# Varying a nanobody against a Streptomycetaceae carrier domain-containing protein

The target was a carrier domain-containing protein from Streptomycetaceae.

Target sequence: MHTIDDFVRLVRDELGMPLEEYQISADLDQLPEWDSLYLLKLVTALEQAAGRSLPVGRLLEARSLGEIYQLAARP

Starting nanobody, numbered sequentially along the chain rather than by an antibody scheme: QLQLVESGGGLVQAGGSLRLSCTASGSTGDWGWFRQGPGKEREFVAVINRDGSRSYYVDSVKGRFTISRDNAKNTLYLQMNSLKSEDTAVYYCAAITYRSGRLLFYWGKGTRVTVSS

Modelled complex:
């Protein structure tokens, strides 16, 4: 996962979530469809796209999609 | 205070089956299983939503493991079939909720599963 546009595309495509770009910085509890199943599904999709394990403990503590992107985009 | 107690772990041969249970002291929201193998970080296994209508599995267990819940008994289940040695781990029951914009996890003490070849 290399760019924010790739991340947004992955969220929309893999999760089937209607996502506007302004929602990337929003607190996750402000997203009308967001729940723990979506978070865990997203983490799995990011690991597959990255071809490596991600820091799941830190990802589970993220407060926004932007924080998840930053953790997943790290080399 | 919510308490989660896992049971059903044990020693099983590869290819075998095992059913884990987790009993909660009260009602839960989303609910799931995680596991920690020797020398590894805790990893996600499966999650199920409050009414049981949606579930999701890590790819390595998909088709072999089935998560379910019985809300009348406050009990979560994991049916594990076609077990492999790489499934050896301590399995943790976790209740999941949002608070202040982040996930909070309430963990059980774990139940050990050992898969021998």
């Amino acid at each position: 996962m290399h760019t924010i546009d790739d991340f947004v595309r992955l969220v929309r495509d893999e999760l089937g979530m209607p996502l506007e770009e302004y929602q990337i910085s929003a607190d996750l509890d402000q997203l009308p469809e967001w729940d723990s199943l979506y978070l865990l599904k997203l983490v799995t999709a990011l690991e597959q796209a990255a071809g490596r394990s991600l820091p799941v403990g830190r990802l589970l503590e993220a407060r926004s999609l932007g924080e998840i992107y930053q953790l997943a985009a790290r080399p | 205070q919510l308490q989660l107690v896992e049971s059903g772990g044990g020693l099983v041969q590869a290819g075998g089956s095992l059913r884990l249970s987790c009993t909660a002291s009260g009602s839960t929201g989303d609910w799931g299983w995680f596991r920690q193998g020797p020398g590894k970080e805790r990893e996600f296994v499966a999650v199920i939503n409050r009414d049981g209508s949606r579930s999701y599995y890590v790819d390595s267990v998909k088709g072999r493991f089935t998560i379910s819940r019985d809300n009348a008994k406050n009990t979560l289940y994991l049916q594990m079939n076609s077990l492999k040695s790489e499934d050896t781990a301590v399995y943790y029951c976790a209740a999941i909720t949002y608070r202040s914009g982040r996930l909070l996890f309430y963990w059980g003490k774990g139940t050990r599963v050992t898969v021998s070849s």

All structures and binding effects here were computed, not measured.

## Step 1: Phe105→Thr

With the starting design as the reference, Phe105→Thr replaced an aromatic residue in the nanobody's third binding loop, CDR3, that lay against target Leu60. Predicted affinity for the target improved greatly.

Thr105 only grazed that leucine, so added contact did not explain the gain. The phenyl ring may have been too bulky for this spot. The variant became the reference.

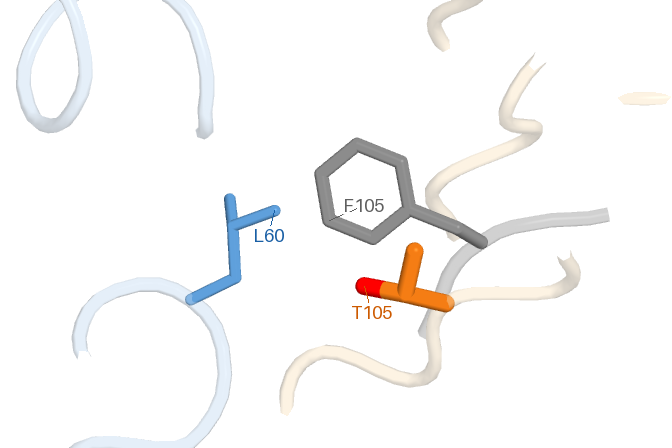
Phe105→Thr beside target Leu60, with the old side chain in gray, the new one in orange and the target residue in blue. In every panel, a dashed line is a polar contact in that particular model; the text follows the consensus of the predictions, so the two can differ.

## Step 2: Asp30→Lys/Arg54→Lys/Tyr98→Ala

Asp30, in CDR1, hydrogen-bonded to target Ser36 and touched target Leu37, close to the like charge of target Asp35. Arg54, in CDR2, also met that leucine, while Tyr98, in CDR3, rested on target Trp34 and Asp35. The mutant's predicted binding was sharply diminished.

No reliable complex emerged. Any benefit from placing a positive charge near the target's aspartate was perhaps outweighed by removing a hydrogen-bond acceptor and an aromatic ring.

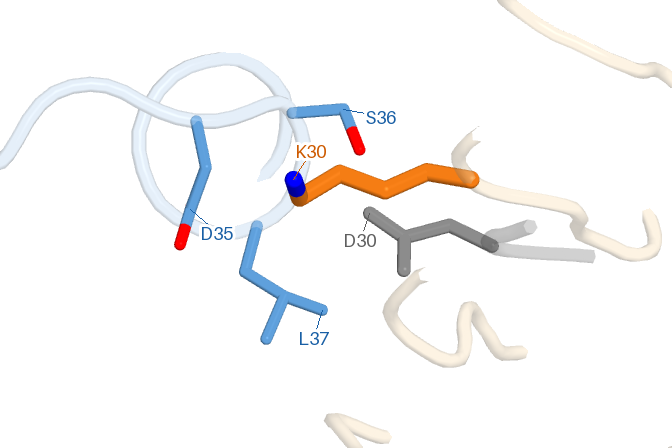
Asp30→Lys with target Asp35, Ser36 and Leu37.

## Step 3: Asn49→Trp/Tyr98→Phe/Thr105→Leu

Asn49, in CDR2, sat against target Leu37, Tyr98 covered target Trp34 and Asp35, and Thr105 brushed target Leu60. Together, the substitutions were predicted to weaken binding severely.

The variant could not be placed on the target with confidence. A tryptophan might have crowded the space that held the small asparagine, but its effect could not be separated from the others.

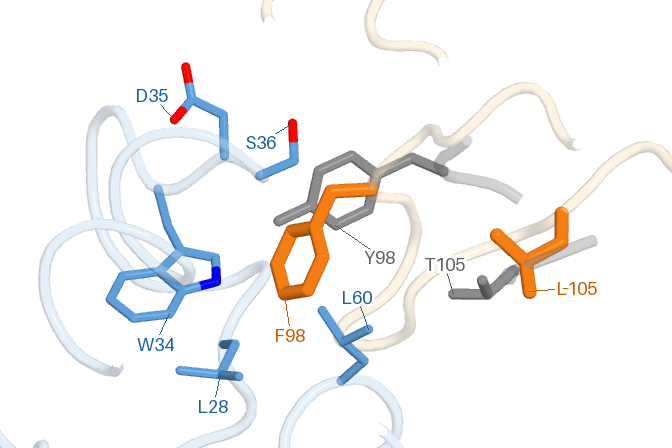
Tyr98→Phe/Thr105→Leu with target Leu28, Trp34, Asp35, Ser36 and Leu60.

## Step 4: Val47→Leu

Val47, in the framework just before CDR2, nestled against target Leu37 and Leu40. Computed affinity after Val47→Leu fell steeply.

The binding arrangement became uncertain, although the side chain had grown by just one carbon. Leucine reaches farther and branches differently, so shape probably mattered here as well as hydrophobicity.

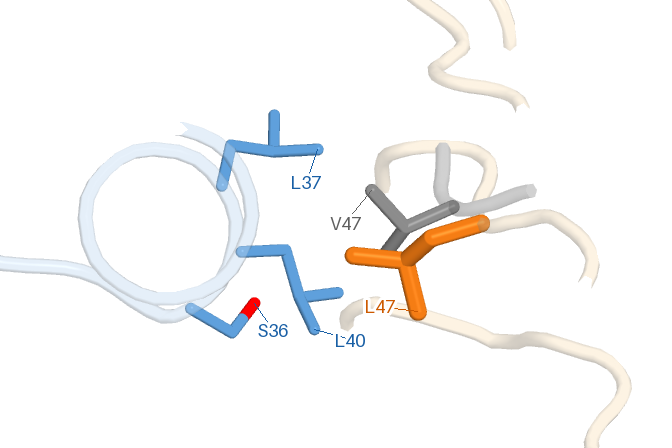
Val47→Leu with target Ser36, Leu37 and Leu40.

## Step 5: Val47→Asn/Tyr56→Trp/Arg102→Thr

Val47 touched target Leu37 and Leu40, and Tyr56, at the far end of CDR2, spanned target Leu40, Lys41 and Thr44. Arg102, in CDR3, leaned on target Arg63 despite their shared charge. This mutant's modelled binding was greatly diminished.

There was no dependable structure to inspect. One plausible cost was putting a polar amide against two leucines, whose side chains cannot satisfy its hydrogen bonds.

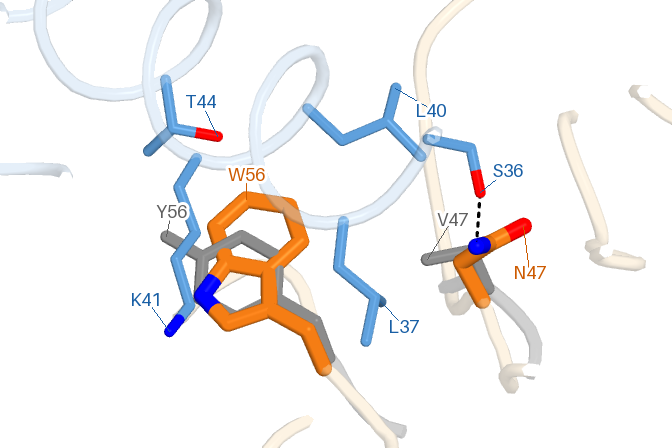
Val47→Asn/Tyr56→Trp with target Ser36, Leu37, Leu40, Lys41 and Thr44.

## Step 6: Tyr56→Gln/Ile96→Ser/Arg102→Ile

Tyr56 lay along the target helix bearing Leu40, Lys41 and Thr44. In CDR3, Ile96 contacted target Ser36 and Arg102 contacted target Arg63. The substitutions weakened predicted binding by a wide margin.

The nanobody's placement was unresolved. Trading both a ring and a branched hydrocarbon for polar side chains may have removed too much packing surface.

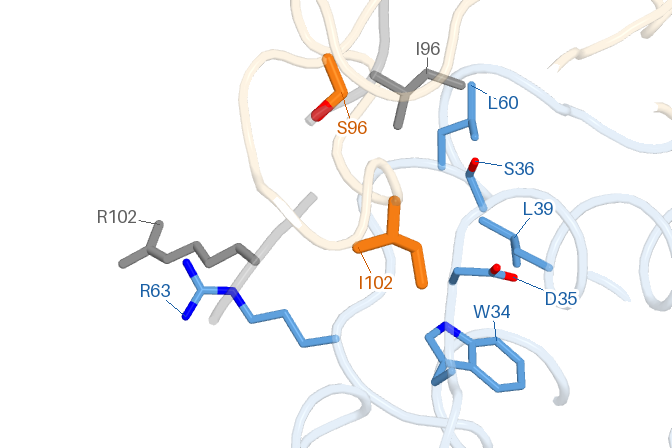
Ile96→Ser/Arg102→Ile, laid onto the reference's pose, with target Trp34, Asp35, Ser36, Leu39, Leu60 and Arg63.

## Step 7: Arg54→Val/Tyr56→His/Arg102→Ala

Arg54 touched target Leu37, Tyr56 reached target Leu40, Lys41 and Thr44, and Arg102 sat beside target Arg63. Predicted affinity after these substitutions was reduced.

Val54 kept its leucine contact, while Ala102 had no stable partner. His56 still met target Lys41 and hydrogen-bonded to target Thr44, but missed target Leu40. The lost packing may have cost more than the hydrogen bond and the relief from charge repulsion returned.

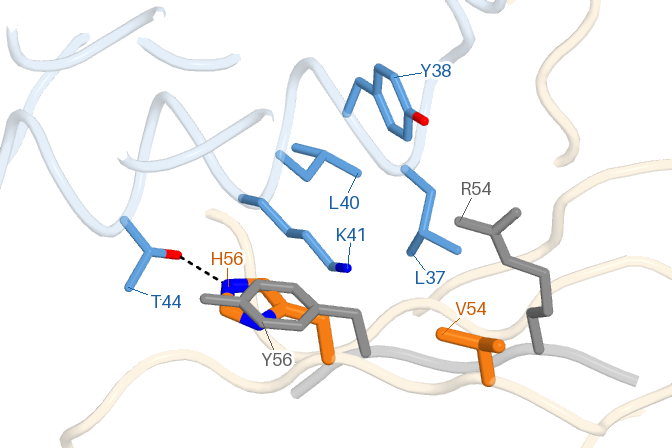
Arg54→Val/Tyr56→His with target Leu37, Tyr38, Leu40, Lys41 and Thr44.

## Step 8: Asp30→Thr/Arg54→Asn/Gly101→Asn

Asp30 hydrogen-bonded to target Ser36, Arg54 rested on target Leu37, and Gly101, in CDR3, skimmed target Asp29. The mutant's computed binding was diminished.

The nanobody docked differently. Thr30 now touched target Leu40 and hydrogen-bonded to target Thr44, while Asn54 bonded to the backbone of target Leu54 and lay against target Pro55 and Val56. Asn101 grazed target Glu14. These new contacts apparently did not make up for the original arrangement.

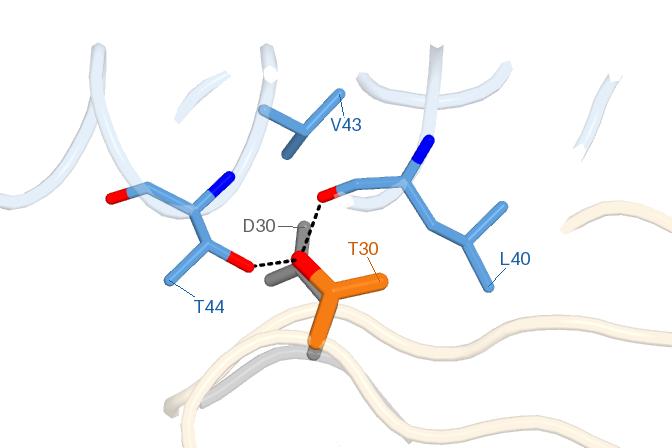
Asp30→Thr, with the reference laid onto the variant's pose, beside target Leu40, Val43 and Thr44.

## Step 9: Ser55→Met/Tyr56→Gln/Thr105→Ile

Ser55, in CDR2, made only glancing contact with target Leu37, as Thr105 did with target Leu60. Tyr56 covered target Leu40, Lys41 and Thr44. The combination was predicted to weaken binding greatly.

Met55 remained marginal, Ile105 settled against target Leu60, and Tyr98 gained contact with target Asp29. Gln56, however, kept only target Lys41, making the missing ring the likeliest cause, though it was not tested alone.

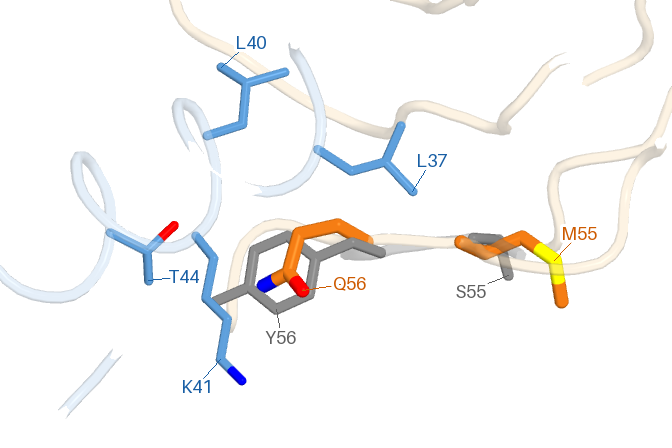
Ser55→Met/Tyr56→Gln with target Leu37, Leu40, Lys41 and Thr44.

## Step 10: Ser100→Pro

Ser100, in the middle of CDR3, had no lasting contact with the target. Predicted affinity after Ser100→Pro improved.

Pro100 itself only brushed target Asp29 and Arg63, but its neighbors engaged more closely. Tyr98 hydrogen-bonded to the backbone of target Ser36, Leu103 met that same serine, and Thr105 pressed on target Leu60. Asp30 drew away from target Asp35 and Leu37. Proline restricts the backbone and may have favored a useful loop shape. This variant, which retained Thr105, became the reference.

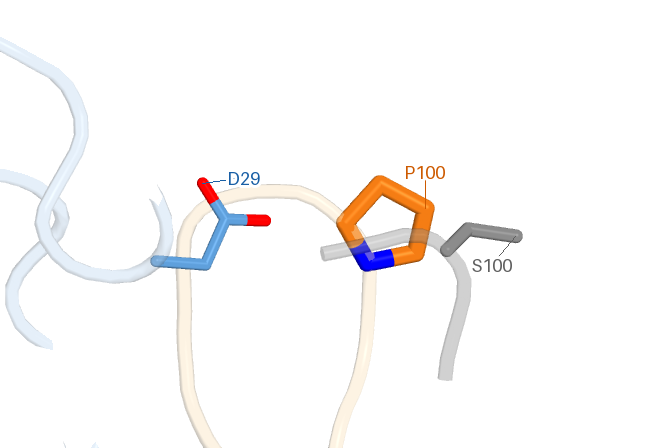
Ser100→Pro with target Asp29.

## Step 11: Ile48→Met/Arg54→His/Thr105→Arg

Ile48, at the start of CDR2, scarcely reached target Leu37. Arg54 touched that leucine and, in this reference, formed a salt bridge with target Asp35, while Thr105 contacted target Leu60. The mutant's expected binding was heavily diminished.

No trustworthy docking resulted. A mostly neutral histidine would be a poor salt-bridge partner, and a long, charged arginine a poor match for leucine, so either could have contributed.

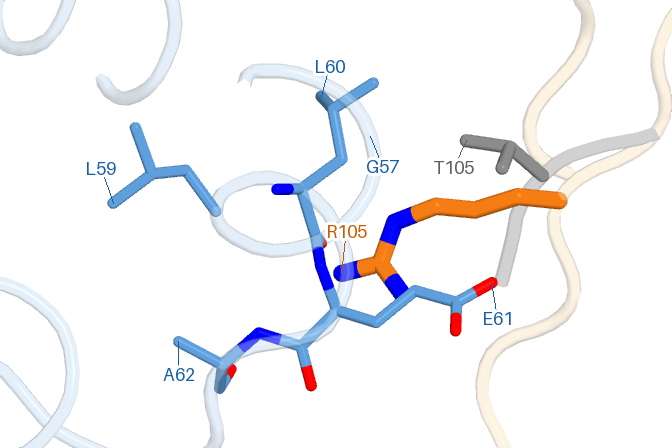
Thr105→Arg, laid onto the reference's pose, with target Gly57, Leu59, Leu60, Glu61 and Ala62.

## Step 12: Arg54→Ser/Tyr98→Leu/Leu103→Phe

Arg54 paired with target Asp35 and touched target Leu37. Tyr98 lay on the same aspartate and bonded to the backbone of target Ser36, a residue that Leu103 in CDR3 also contacted. The substitutions weakened modelled binding.

Phe103 spread across target Trp34, Asp35, Ser36 and Leu39, but Ser54 made no salt bridge and Leu98 met only target Asp29. Phe44's contact and Tyr56's hydrogen bond with target Thr44 disappeared, as did Thr105's packing on target Leu60. The scattered losses seemed to outweigh one local gain.

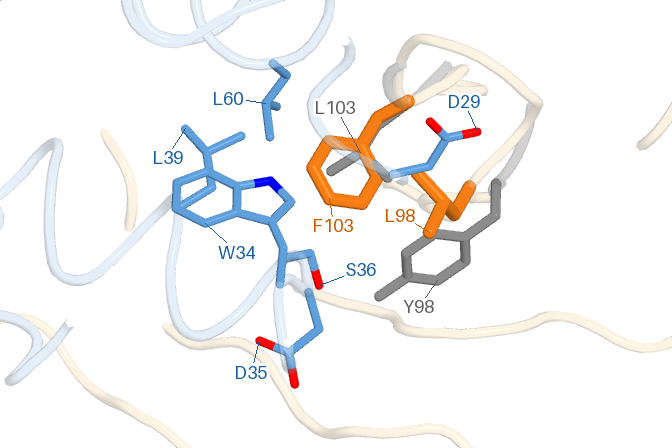
Tyr98→Leu/Leu103→Phe with target Asp29, Trp34, Asp35, Ser36, Leu39 and Leu60.

## Step 13: Ile96→Leu/Pro100→Ser/Thr105→Val

Within CDR3, Ile96 touched target Ser36, Pro100 skimmed target Asp29 and Arg63, and Thr105 rested on target Leu60. Computed affinity after these substitutions improved.

Each new residue kept its predecessor's partners. Asp30 shifted its packing from target Ser36 to target Leu37, nearing target Asp35 again, and Tyr98 exchanged its backbone hydrogen bond for contact with target Asp29. Valine has threonine's shape with a methyl in place of the hydroxyl, which may suit a leucine partner better, though no single substitution could be credited. The variant became the reference.

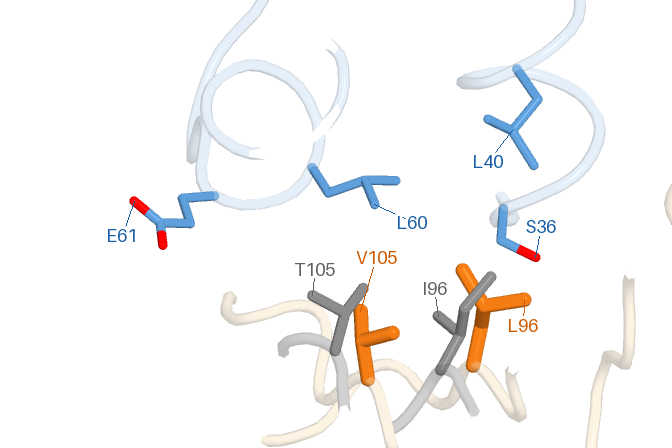
Ile96→Leu/Thr105→Val with target Ser36, Leu40, Leu60 and Glu61.

## Step 14: Asn49→Met

Asn49 held its short amide side chain against target Leu37. The Asn49→Met mutant's predicted binding was diminished.

Met49 still touched that leucine, now joined by Tyr56, but Asp30 lost contact with it and Phe44 left target Thr44. The longer side chain may have nudged its neighbors out of place, even though methionine is chemically a natural partner for leucine.

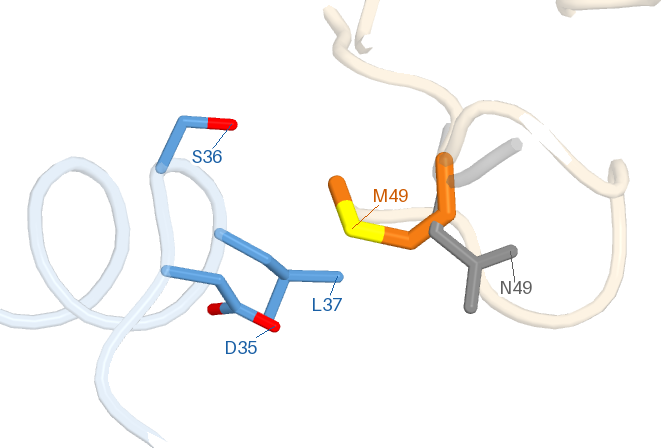
Asn49→Met with target Asp35, Ser36 and Leu37.

## Step 15: Arg102→Trp

Arg102 lay against target Arg63, bringing two positive charges together. Arg102→Trp left predicted binding essentially unchanged.

Trp102 kept the contact without the repulsion, and the backbone of Gly101 gained a hydrogen bond to the same arginine. The contacts did not explain why this brought no clear benefit; perhaps the position contributed little either way. The reference kept Arg102.

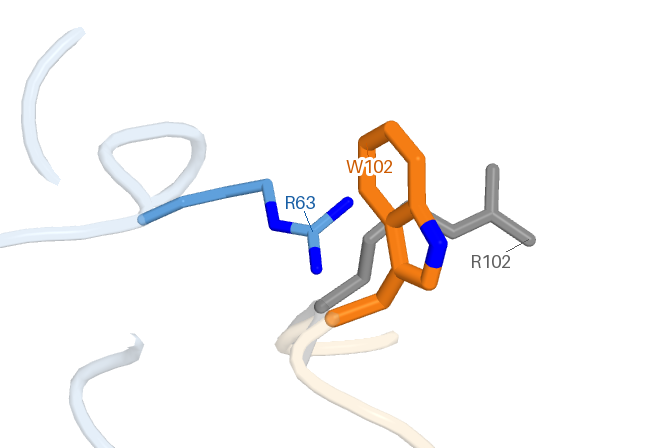
Arg102→Trp with target Arg63.

## Step 16: Asp30→Thr

Asp30 hydrogen-bonded to target Ser36 and touched target Leu37, with the negative charge of target Asp35 nearby. Modelled affinity after Asp30→Thr was greatly reduced.

Thr30 hardly reached either partner, and the hydrogen bond was gone. Farther away, Phe44 lost target Thr44, while Tyr56 lost its bond to that threonine and its contact with target Leu40. The aspartate probably helped align the whole interface, a role worth more than removing a like-charge pair.

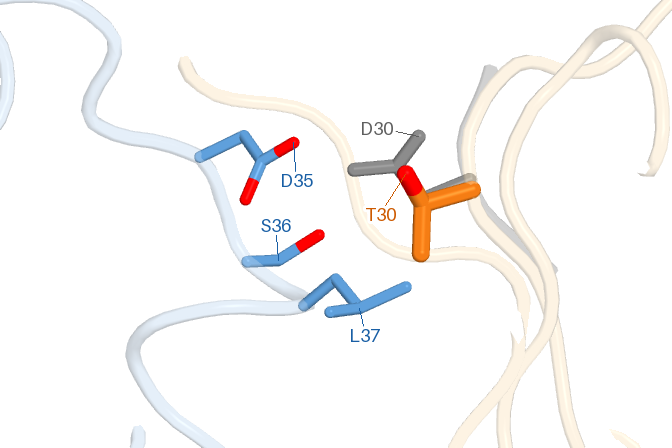
Asp30→Thr with target Asp35, Ser36 and Leu37.

## Step 17: Val47→Leu/Tyr56→Ser/Gly101→Lys

Val47 sat against target Leu37 and Leu40. Tyr56 covered target Leu40, Lys41 and Thr44, hydrogen-bonding to the threonine, and Gly101's backbone bonded to target Asp29. The mutant's computed binding was sharply diminished.

Lys101 preserved the backbone bond and Leu47 extended to target Ser36, but Ser56 merely grazed target Leu37. Asp30, Phe44 and Tyr98 also lost packing. Leu47 had already fared badly alone in step 4, and removing the tyrosine ring likely added to the cost.

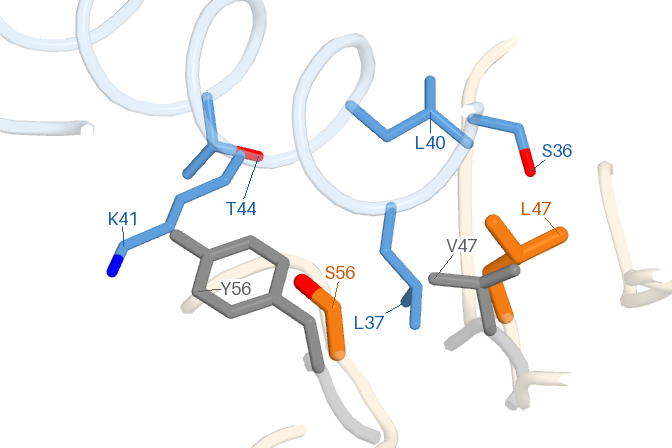
Val47→Leu/Tyr56→Ser with target Ser36, Leu37, Leu40, Lys41 and Thr44.

## Step 18: Asn49→Trp/Tyr56→Asp/Arg102→Tyr

Asn49 met target Leu37, Tyr56 stretched over target Leu40, Lys41 and Thr44, and Arg102 adjoined target Arg63. The substitutions were predicted to weaken binding drastically.

The complex was too uncertain for contacts to be read. An aspartate could in principle pair with target Lys41, but extra bulk at nanobody position 49 and a missing ring at 56 probably overwhelmed any such attraction.

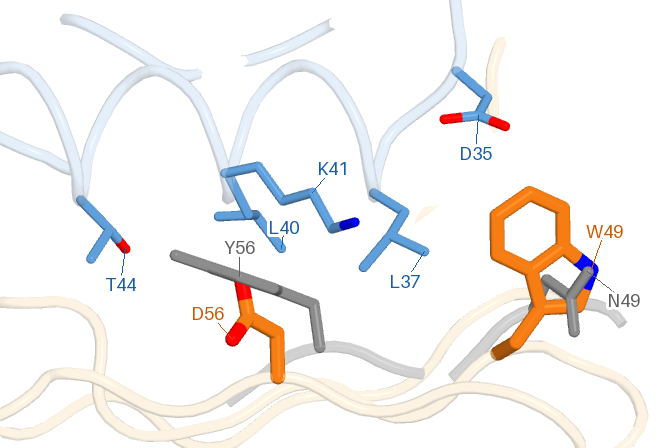
Asn49→Trp/Tyr56→Asp with target Asp35, Leu37, Leu40, Lys41 and Thr44.

## Step 19: Tyr98→Ile

Tyr98 lay across target Asp29, Trp34 and Asp35 and hydrogen-bonded to the tryptophan. Predicted affinity after Tyr98→Ile dropped steeply.

Ile98 made only faint contact with those residues and no hydrogen bond. This largely polar stretch of the target seemed to need tyrosine's reach, flat ring and hydroxyl, none of which isoleucine offers.

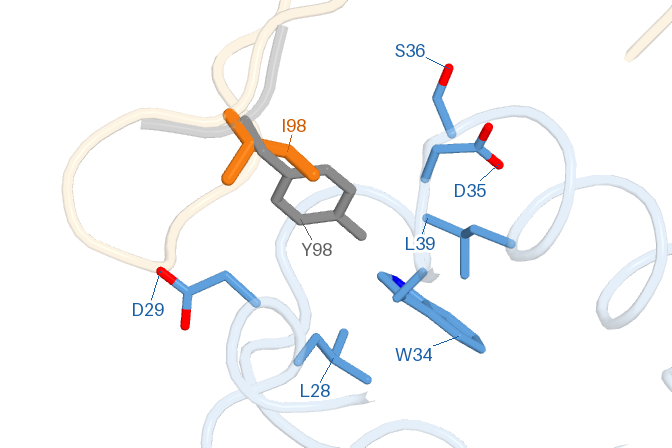
Tyr98→Ile with target Leu28, Asp29, Trp34, Asp35, Ser36 and Leu39.

## The best design

The reference from step 13 ranked highest, with a confidently modelled interface and far better predicted binding than the start. Because position 100 had returned to serine, it differed from the start only by Ile96→Leu/Phe105→Val.

Final sequence: QLQLVESGGGLVQAGGSLRLSCTASGSTGDWGWFRQGPGKEREFVAVINRDGSRSYYVDSVKGRFTISRDNAKNTLYLQMNSLKSEDTAVYYCAALTYRSGRLLVYWGKGTRVTVSS

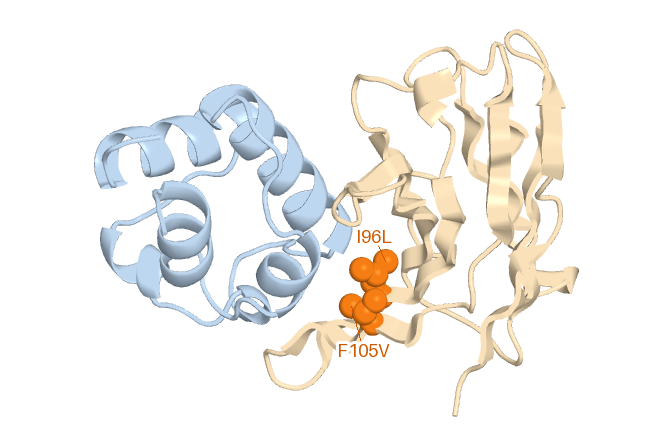
The whole final complex, with the target in pale blue, the nanobody in pale orange and the side chains of Ile96→Leu/Phe105→Val as orange spheres.

## What this target wants from a binder

The predictions favored a close fit around target Leu37, Leu40 and Leu60. On the nanobody, that meant compact side chains: valine at 47, asparagine at 49, and valine or threonine rather than phenylalanine at 105. Tyr56 covered the target helix, and every variant lacking it ranked lower, although it was never replaced alone. Framework residues Phe34 and Phe44 added packing, and Asp59 hydrogen-bonded to target Gln48, but none of these was varied.

Around target Trp34, Asp35 and Ser36, the predictions favored Asp30 as a hydrogen-bond acceptor and Tyr98 as a hydrogen-bonding aromatic, each supported by a single substitution. Arg54's salt bridge and the aliphatic contacts of Leu96 and Leu103 also belonged to the best design, though the evidence for them came only from combinations. Position 102 accepted arginine or tryptophan about equally.

The predictions argued against adding bulk at nanobody positions 47 or 49, giving up the tyrosines at 56 or 98, or removing Asp30 simply because a like charge sat nearby.